# Fitting a nanobody to the loops of RKP

The surface this nanobody covers on RKP, an E3 ubiquitin-protein ligase from Arabidopsis thaliana, is a patchwork of strands and loops. The strands offer a tryptophan and a phenylalanine to pack against, while the loops carry many charged and polar side chains.

The target sequence: KLHGDLDVSVSQREGISVVHHGVGPPIVGLEEFSICGDIRIVKPPLVLESLALFSSARANACIWKGKWMYEVALETSGIQQLGWATLACPFTDQKGVGDADDSYAFDGRRVSKWNKEAEPYGQSWVAGDVIGCCIDLNCDEIYFYRNGVSLGAAFTGIRKLGPGFGYYPAISLSQGERCELNFGAYPF

The starting nanobody: QVQLQESGGGLVQAGGSLRLSCTTSGFEFKHYAMSWFRQAPGEEREFVGAISWSGGETYYADSVKGRFTISRDNAKNTFYLQMNSLKTEDTAVYYCAADRGYEYYHSDEYDYWGQGTQVTVSS

Predicted starting complex, target first:
Amino acid sequence: KLHGDLDVSVSQREGISVVHHGVGPPIVGLEEFSICGDIRIVKPPLVLESLALFSSARANACIWKGKWMYEVALETSGIQQLGWATLACPFTDQKGVGDADDSYAFDGRRVSKWNKEAEPYGQSWVAGDVIGCCIDLNCDEIYFYRNGVSLGAAFTGIRKLGPGFGYYPAISLSQGERCELNFGAYPF
Amino acid sequence: QVQLQESGGGLVQAGGSLRLSCTTSGFEFKHYAMSWFRQAPGEEREFVGAISWSGGETYYADSVKGRFTISRDNAKNTFYLQMNSLKTEDTAVYYCAADRGYEYYHSDEYDYWGQGTQVTVSS
């Protein structure tokens, strides 16, 4: 899990790889070189705000095995696309998490799940909600929680990746949207 | 480059019809709510109607309800306004606008705007 074991080192757990950017233990956070758009980042807590019309980012954690979750505390309630993407998933000023077929997103403003196309899913969200973003590579499923309550499986039979590849926590934010990411440094 | 290009405007007699098109490029059209606004000389820009990103919801100003119909074609990245039973009061420059943030009614909330097309209704 991204949660309970991050106070030691997530890079030592099977099924996850964390990019190490300096000295000291690896810490799960954003991969700043992969940010598309314009995101203001605050550490800790890890609060993101999109300054561009549309911005996207990945965490520096690659999940290739097992069952993992991260949480997003919503500070605003507009359009955000929260979920999972491969490293190769293209982010542009118009395309983010869920727009290409190797990415998967939940958007509670439009009450939809995205993988190339939208389908109805989940519940509408409000500021203050905590969204759980879960991937289960044992079952090839992605599912989401709202305030601890399951919204059901969003995607089944998710695309299997070859050796050396995995899924990253990934988010996209419309202009002015704000959220706080929790990779297990503290409970929500 | 984001582009919104209106077409279909012109001169028409009262009681007539026109169909406006807004052809778009440079953004992911299927993510955006689309709206028509209009502005007569000396007046503030006013809301005409909007359609949700999915096409499932439409909204109209009271002054045009029952006469105007909005639609979208996501495969062609194009947004339409069918105007029937036109009145001289409908004379204005018509603008299409796109917004990802779901703010239908207020012109200062829209991300992208077209250049406008003139509609003139003569009596």
């Amino acid at each position: 899990k991204l949660h309970g074991d991050l106070d030691v080192s997530v890079s030592q757990r099977e099924g996850i790889s964390v990019v190490h950017h300096g000295v000291g233990p690896p810490i799960v956070g954003l991969e700043e070189f992969s940010i598309c758009g314009d995101i203001r980042i605050v550490k800790p807590p890890l609060v993101l705000e999109s300054l561009a019309l549309f911005s996207s980012a990945r965490a520096n954690a690659c999940i290739w095995k097992g069952k993992w979750m991260y949480e997003v505390a919503l500070e605003t309630s507009g359009i955000q696309q929260l979920g999972w993407a491969t490293l190769a998933c293209p982010f542009t000023d118009q395309k983010g998490v869920g727009d290409a077929d190797d990415s998967y997103a939940f958007d509670g403003r439009r009450v939809s799940k995205w993988n190339k196309e939208a389908e109805p899913y989940g519940q509408s969200w409000v500021a203050g909600d905590v969204i759980g973003c879960c991937i289960d590579l044992n079952c090839d499923e992605i599912y989401f929680y709202r305030n601890g309550v399951s919204l059901g499986a969003a995607f089944t039979g998710i695309r299997k990746l070859g050796p050396g590849f995995g899924y990253y926590p990934a988010i996209s934010l419309s202009q002015g949207e704000r959220c706080e990411l929790n990779f297990g440094a503290y409970p929500f | 480059q984001v582009q919104l290009q209106e077409s279909g405007g012109g001169l028409v007699q009262a009681g007539g019809s026109l169909r406006l098109s807004c052809t778009t490029s440079g953004f992911e059209f299927k993510h955006y709510a689309m709206s028509w606004f209009r502005q007569a000389p000396g007046e503030e820009r006013e809301f005409v109607g909007a359609i949700s990103w999915s096409g499932g919801e439409t909204y109209y100003a009271d002054s045009v309800k029952g006469r105007f119909t909005i639609s979208r074609d996501n495969a062609k990245n194009t947004f339409y306004l069918q105007m029937n039973s036109l009145k001289t009061e409908d004379t204005a420059v018509y603008y299409c606008a796109a917004d990802r943030g779901y703010e239908y009614y207020h012109s200062d909330e829209y991300d992208y705007w077209g250049q406008g097309t003139q509609v003139t209704v003569s009596s």

Every structure and effect described here is computed, not measured. Residues are numbered sequentially along each chain, with no antibody numbering scheme. Each variant is built on the running best, initially the starting nanobody, whose binding loops are called CDR1, CDR2 and CDR3.

## CDR1 against Asp99, Arg110 and Trp114

The binder's His31 hydrogen-bonds to the target's Asp99 and Arg110 and rests against Trp114. Is histidine 31 to isoleucine a gain-of-affinity mutation?

No, predicted affinity falls sharply, and the nanobody has no reliable placement on RKP. Isoleucine has neither a flat ring nor side-chain hydrogen-bonding groups, which probably explains the loss.

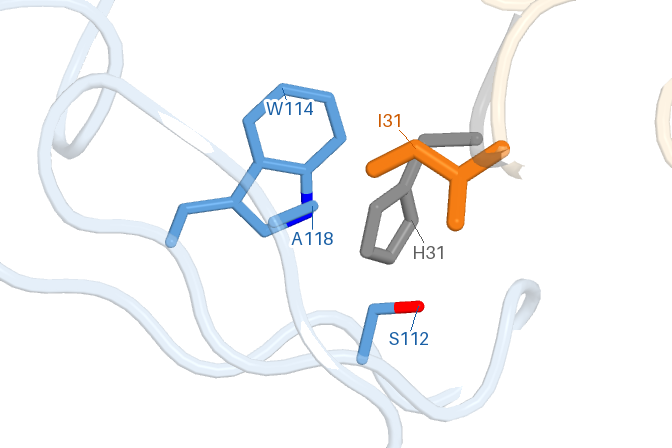
Histidine 31 to isoleucine, with the old binder laid onto the new pose, the old side chain in gray, the new in orange, and target Ser112, Trp114 and Ala118 in blue. Dashes in these pictures mark polar contacts in a single prediction; the text counts only contacts that most of the models share.

Does histidine 31 to tyrosine, which offers those same target residues a different ring, make the binder stickier?

No, it is predicted to be far less sticky, and its position is again uncertain. A ring alone seems insufficient: tyrosine is longer and probably cannot reproduce the bonding geometry of histidine's nitrogens. His31 stays.

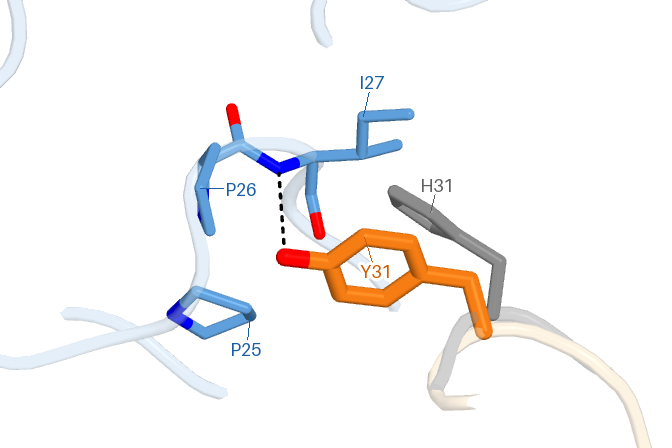
Histidine 31 to tyrosine, with the old binder laid onto the new pose and target Pro25, Pro26 and Ile27 drawn.

## The surfaces around Arg109 and Trp114

In CDR3, Tyr102 lies against the target's Arg109. Does the tyrosine 102 to leucine variant bind more tightly or more loosely than the running best?

More tightly, in the prediction, so Leu102 is carried forward. The leucine makes no consistent contact with RKP in this variant, which leaves the gain unexplained.

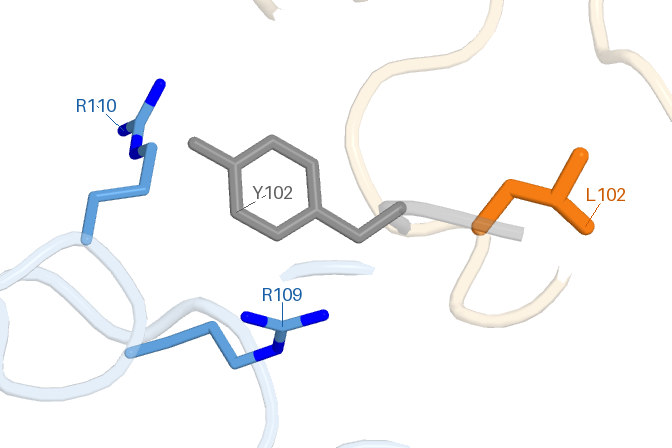
Tyrosine 102 to leucine, beside target Arg109 and Arg110.

The binder's Lys30 touches target Trp114, hydrogen-bonds to the Lys116 backbone and forms a salt bridge with Glu117. In CDR2, Trp53 covers target Arg110, Trp114 and Ala118. Does lysine 30 to arginine, together with tryptophan 53 to glutamate, raise affinity?

No, computed affinity drops steeply, and no convincing complex emerges. Trading a broad aromatic surface for a small acid is a plausible cause, though the arginine may contribute too.

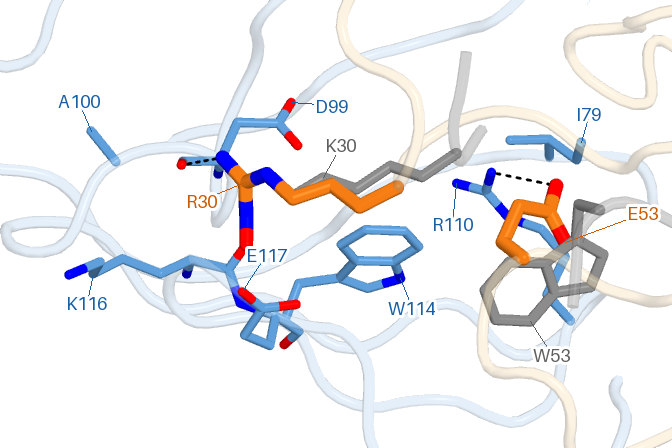
Lysine 30 to arginine and tryptophan 53 to glutamate, with target residues including Arg110, Trp114, Lys116 and Glu117.

## The Gln94 loop and the Ile79 patch

The binder's Glu28 packs against target Gln94 and Lys95, and its backbone hydrogen-bonds to Gln94. In CDR3, Gly101 just grazes target Ile79. Do glutamate 28 to serine and glycine 101 to isoleucine make the binder stickier?

No, the pair is predicted to be much less sticky, with no dependable binding arrangement. Serine may give up useful packing, or branched isoleucine may strain CDR3, but this variant cannot separate the two.

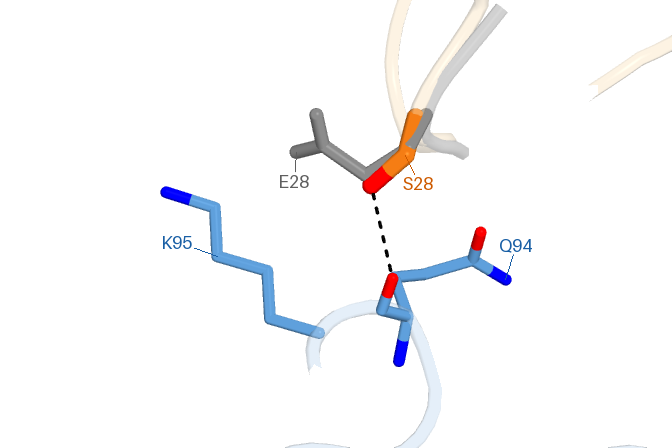
Glutamate 28 to serine, beside target Gln94 and Lys95.

Starting from those same contacts, do glutamate 28 to tyrosine and glycine 101 to aspartate tighten or loosen binding?

They tighten predicted binding slightly, and both join the running best. Tyr28 keeps the backbone bond to target Gln94 and leans on Lys95 and Asp99. The binder's Asp101 packs against target Ile79 and Arg109, forming a salt bridge with the arginine. Either the ring's packing or the charge pairing could supply the small gain.

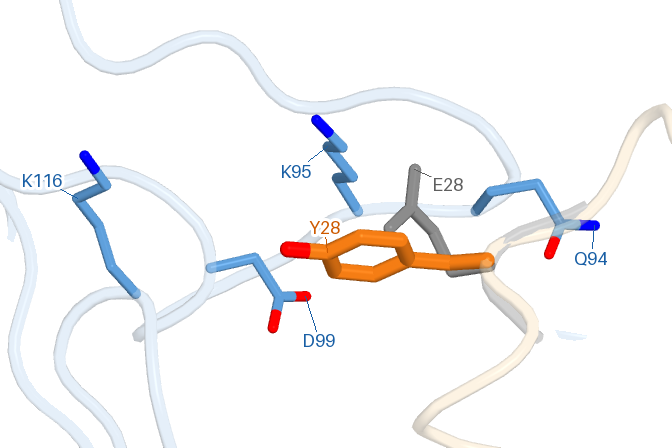
Glutamate 28 to tyrosine, among target Gln94, Lys95, Asp99 and Lys116.

The binder's Gly26 only brushes target Gln94. Is glycine 26 to leucine a gain-of-affinity mutation?

No, expected affinity is far lower, and the binder cannot be placed with confidence. So faint a contact hardly explains this. Glycine may instead permit a backbone shape at the start of CDR1 that leucine resists.

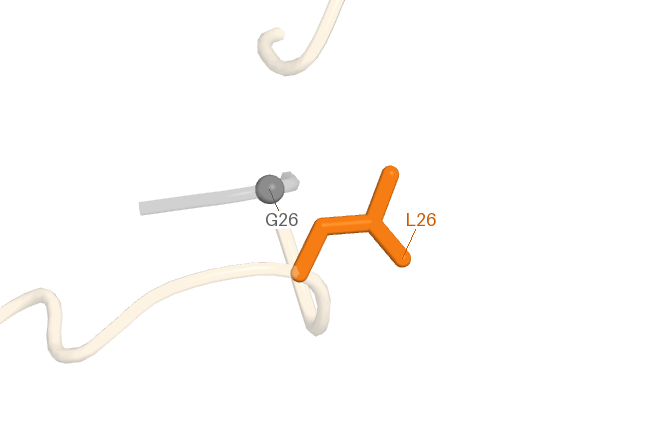
Glycine 26 to leucine, with no target residue near enough to draw.

The binder's Tyr28 sits against target Lys95 and Asp99, its Asp101 pairs with target Arg109, and its Tyr105 has no regular partner on RKP. Do tyrosine 28 to aspartate, aspartate 101 to glycine and tyrosine 105 to threonine make it stickier?

No, it is modelled as about equally sticky, so the running best stands. Asp28 gains a salt bridge to target Lys95 but sits near the similarly charged Asp99. Gly101 gives up the Arg109 bridge, and Thr105 makes no lasting contact. Meanwhile the binder's Lys30 loses its bonds to target Lys116 and Glu117, packs against Trp114 and Glu117, and nears the positive Lys95. These gains and losses may cancel.

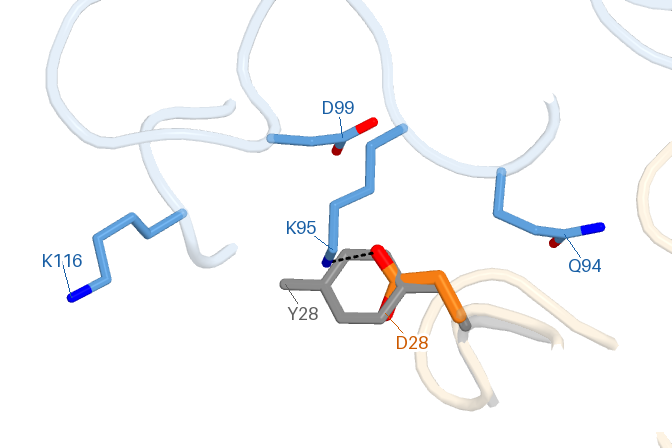
Tyrosine 28 to aspartate, among target Gln94, Lys95, Asp99 and Lys116.

Suppose tyrosine 28 to aspartate comes instead with serine 107 to proline, at a CDR3 position without a stable target contact. Is binding tighter or looser?

Slightly looser, by prediction, and the pair is set aside. Asp28 again bridges to target Lys95, the binder's Lys30 rearranges as before, and Pro107 finds no steady partner. The small cost could come from either mutation.

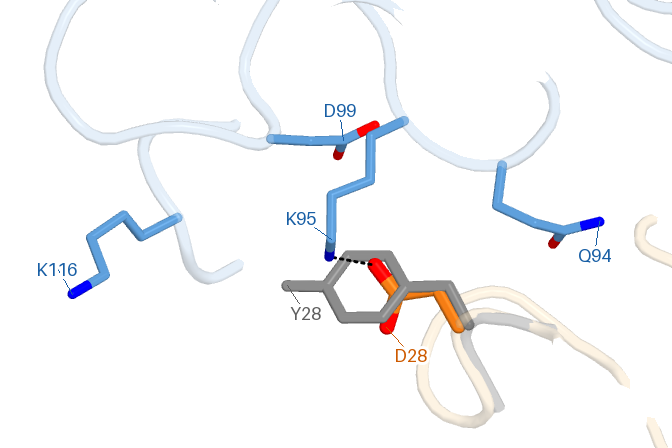
Tyrosine 28 to aspartate, with target Gln94, Lys95, Asp99 and Lys116 nearby.

Neither Met34 nor His106 of the binder consistently touches RKP. Does tyrosine 28 to aspartate increase affinity when joined by methionine 34 to phenylalanine and histidine 106 to serine?

Yes, predicted affinity improves greatly, and all three are carried forward. Asp28 bridges to target Lys95 and both packs and bonds with Gln94. The binder's Tyr32 takes over from its Phe27 in packing against Gln94, while its Lys30 again loses its bonds to Lys116 and Glu117.

Since the other Asp28 variants bring no gain, Phe34, Ser106 or the combination probably matters. Neither new residue holds a target contact, so they may act by shaping the loops.

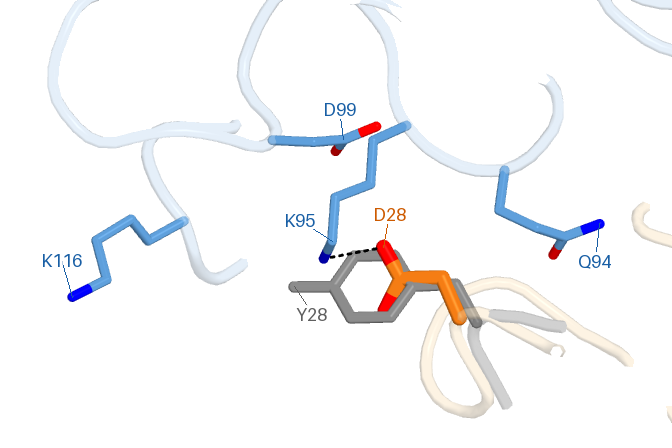
Tyrosine 28 to aspartate, shown with target Gln94, Lys95, Asp99 and Lys116.

The binder's Phe27 now only skims target Gln94, its His31 still engages Asp99, Arg110 and Trp114, and its Tyr112 rests on Leu53. Do phenylalanine 27 to serine, histidine 31 to asparagine and tyrosine 112 to isoleucine make it stickier?

No, it is computed to be far less sticky, with no trustworthy placement. Losing His31 could be enough, given the other replacements there, but asparagine is not tested alone.

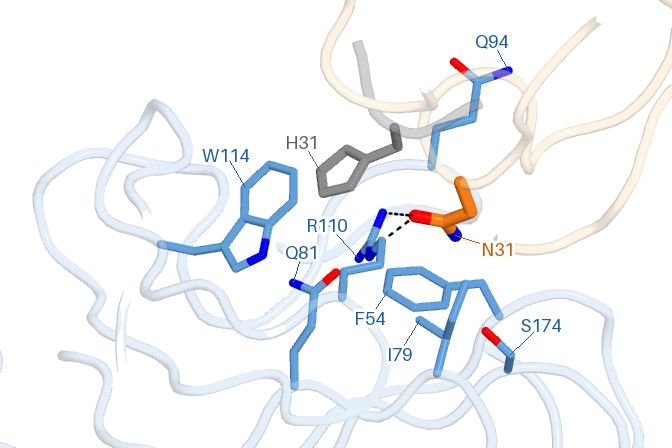
Histidine 31 to asparagine, with target residues including Gln94, Arg110 and Trp114.

## CDR3 and its surroundings

The binder's Asp101 touches target Ile79 and pairs with Arg109, while its Tyr105 and Ser107 have no settled contacts. With aspartate 101 to glycine, tyrosine 105 to threonine and serine 107 to proline, does it bind more tightly or more loosely?

More tightly, in the prediction, and this becomes the running best. Gly101 lightly touches target Ile79 and Arg110, and neither Thr105 nor Pro107 engages RKP steadily. The binder loses its salt bridges from positions 101 and 103 to target Arg109. In exchange, its Arg100 gains a hydrogen bond to Gln81 and a salt bridge to Asp99, and its Leu102 packs against Ile79.

The loop may be settling into a better fit. Each of these mutations has already appeared in a variant that brings no gain, so context seems to matter.

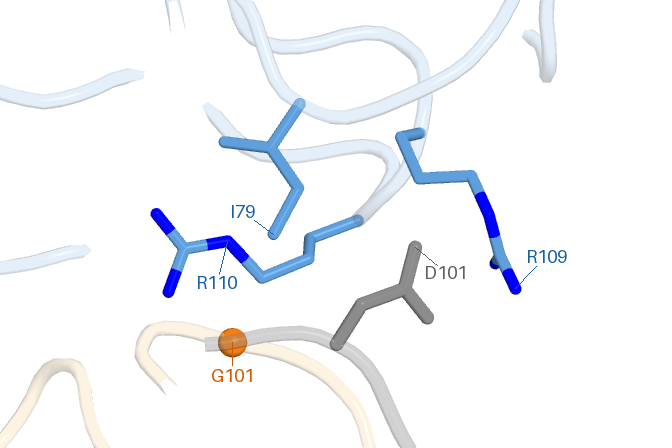
Aspartate 101 to glycine, beside target Ile79, Arg109 and Arg110.

The binder's Tyr59, Glu103 and Glu109 now lack persistent target contacts. Do tyrosine 59 to aspartate, glutamate 103 to tyrosine and glutamate 109 to arginine add affinity?

No, predicted affinity is essentially unchanged, and none is kept. The new side chains find no regular partners either, which probably explains the tolerance, although the binder's Asp28 loses its packing against target Lys95.

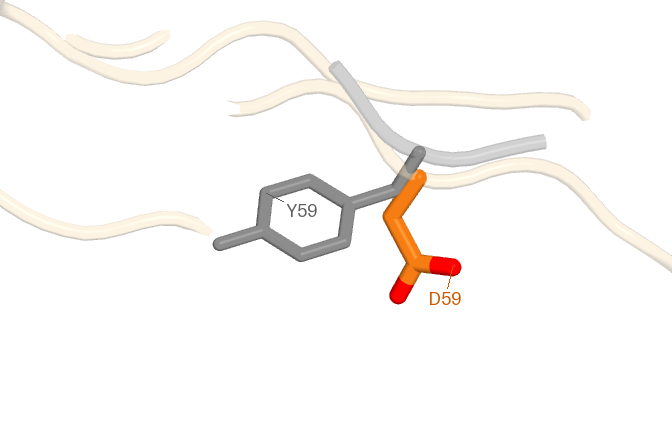
Tyrosine 59 to aspartate, with no target residue close enough to show.

The binder's Arg100 lies on target Phe54, hydrogen-bonds to Gln81 and the Gln94 backbone, and pairs with Asp99, though it sits near the positive Arg110. Does arginine 100 to threonine make the binder stickier?

No, it is predicted to be far less sticky, and the complex is no longer well defined. Short, neutral threonine presumably cannot span those partners or replace the salt bridge, so Arg100 stays.

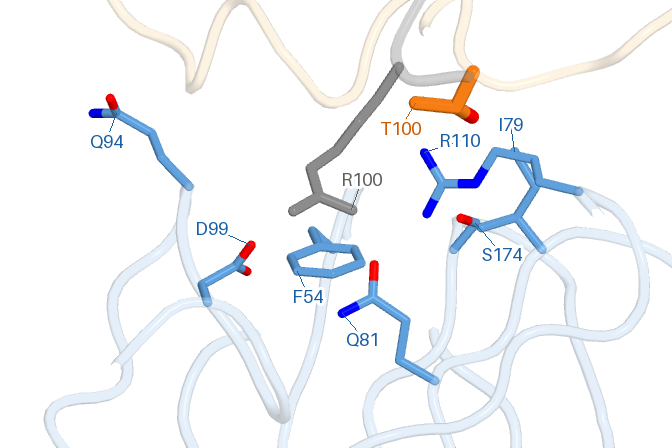
Arginine 100 to threonine, with target residues including Phe54, Gln81, Gln94, Asp99 and Arg110.

## The whole interface

The best design overall differs from the start by Asp28, Phe34, Leu102, Thr105, Ser106 and Pro107. It is predicted to bind far better, with a confidently modelled interface.

Its sequence: QVQLQESGGGLVQAGGSLRLSCTTSGFDFKHYAFSWFRQAPGEEREFVGAISWSGGETYYADSVKGRFTISRDNAKNTFYLQMNSLKTEDTAVYYCAADRGLEYTSPDEYDYWGQGTQVTVSS

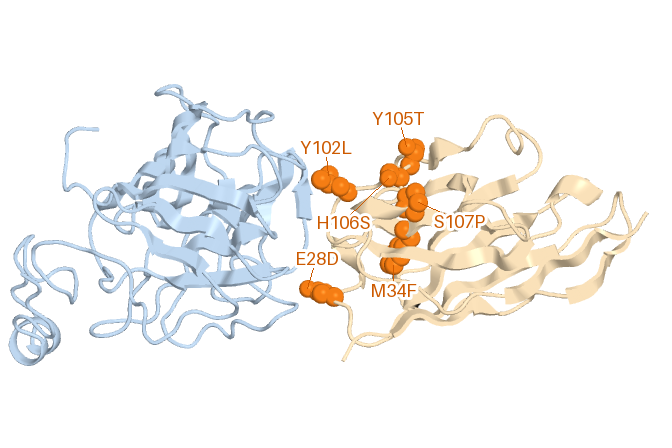
The whole final complex, with the target in pale blue, the binder in pale orange and the side chains that differ from the start as orange spheres.

The predictions favor a binder built around His31 and Arg100. Position 31 wants histidine's compact, hydrogen-bonding ring against target Asp99, Arg110 and Trp114. Position 100 wants a long, positive side chain that reaches target Phe54, Gln81, Gln94 and Asp99.

Around that core, the favored design keeps a broad aromatic at 53 and a lysine at 30 against target Trp114, and a leucine at 102 against Ile79 and Arg109. Its Tyr32 meets target Gln94, and its Asp111 and Tyr112 cover Leu53. Binder position 28 accepts glutamate, tyrosine or aspartate, all preserving the backbone bond to Gln94. Phe34 with Ser106, and Gly101 with Thr105 and Pro107, are favored only as parts of combinations, perhaps through loop shape.

The predictions argue against replacing the binder's His31 or Arg100, putting leucine in place of Gly26, or pairing Arg30 with Glu53 or Ser28 with Ile101. They give little reason to defend every salt bridge, since the best design does without those to target Arg109 and Glu117.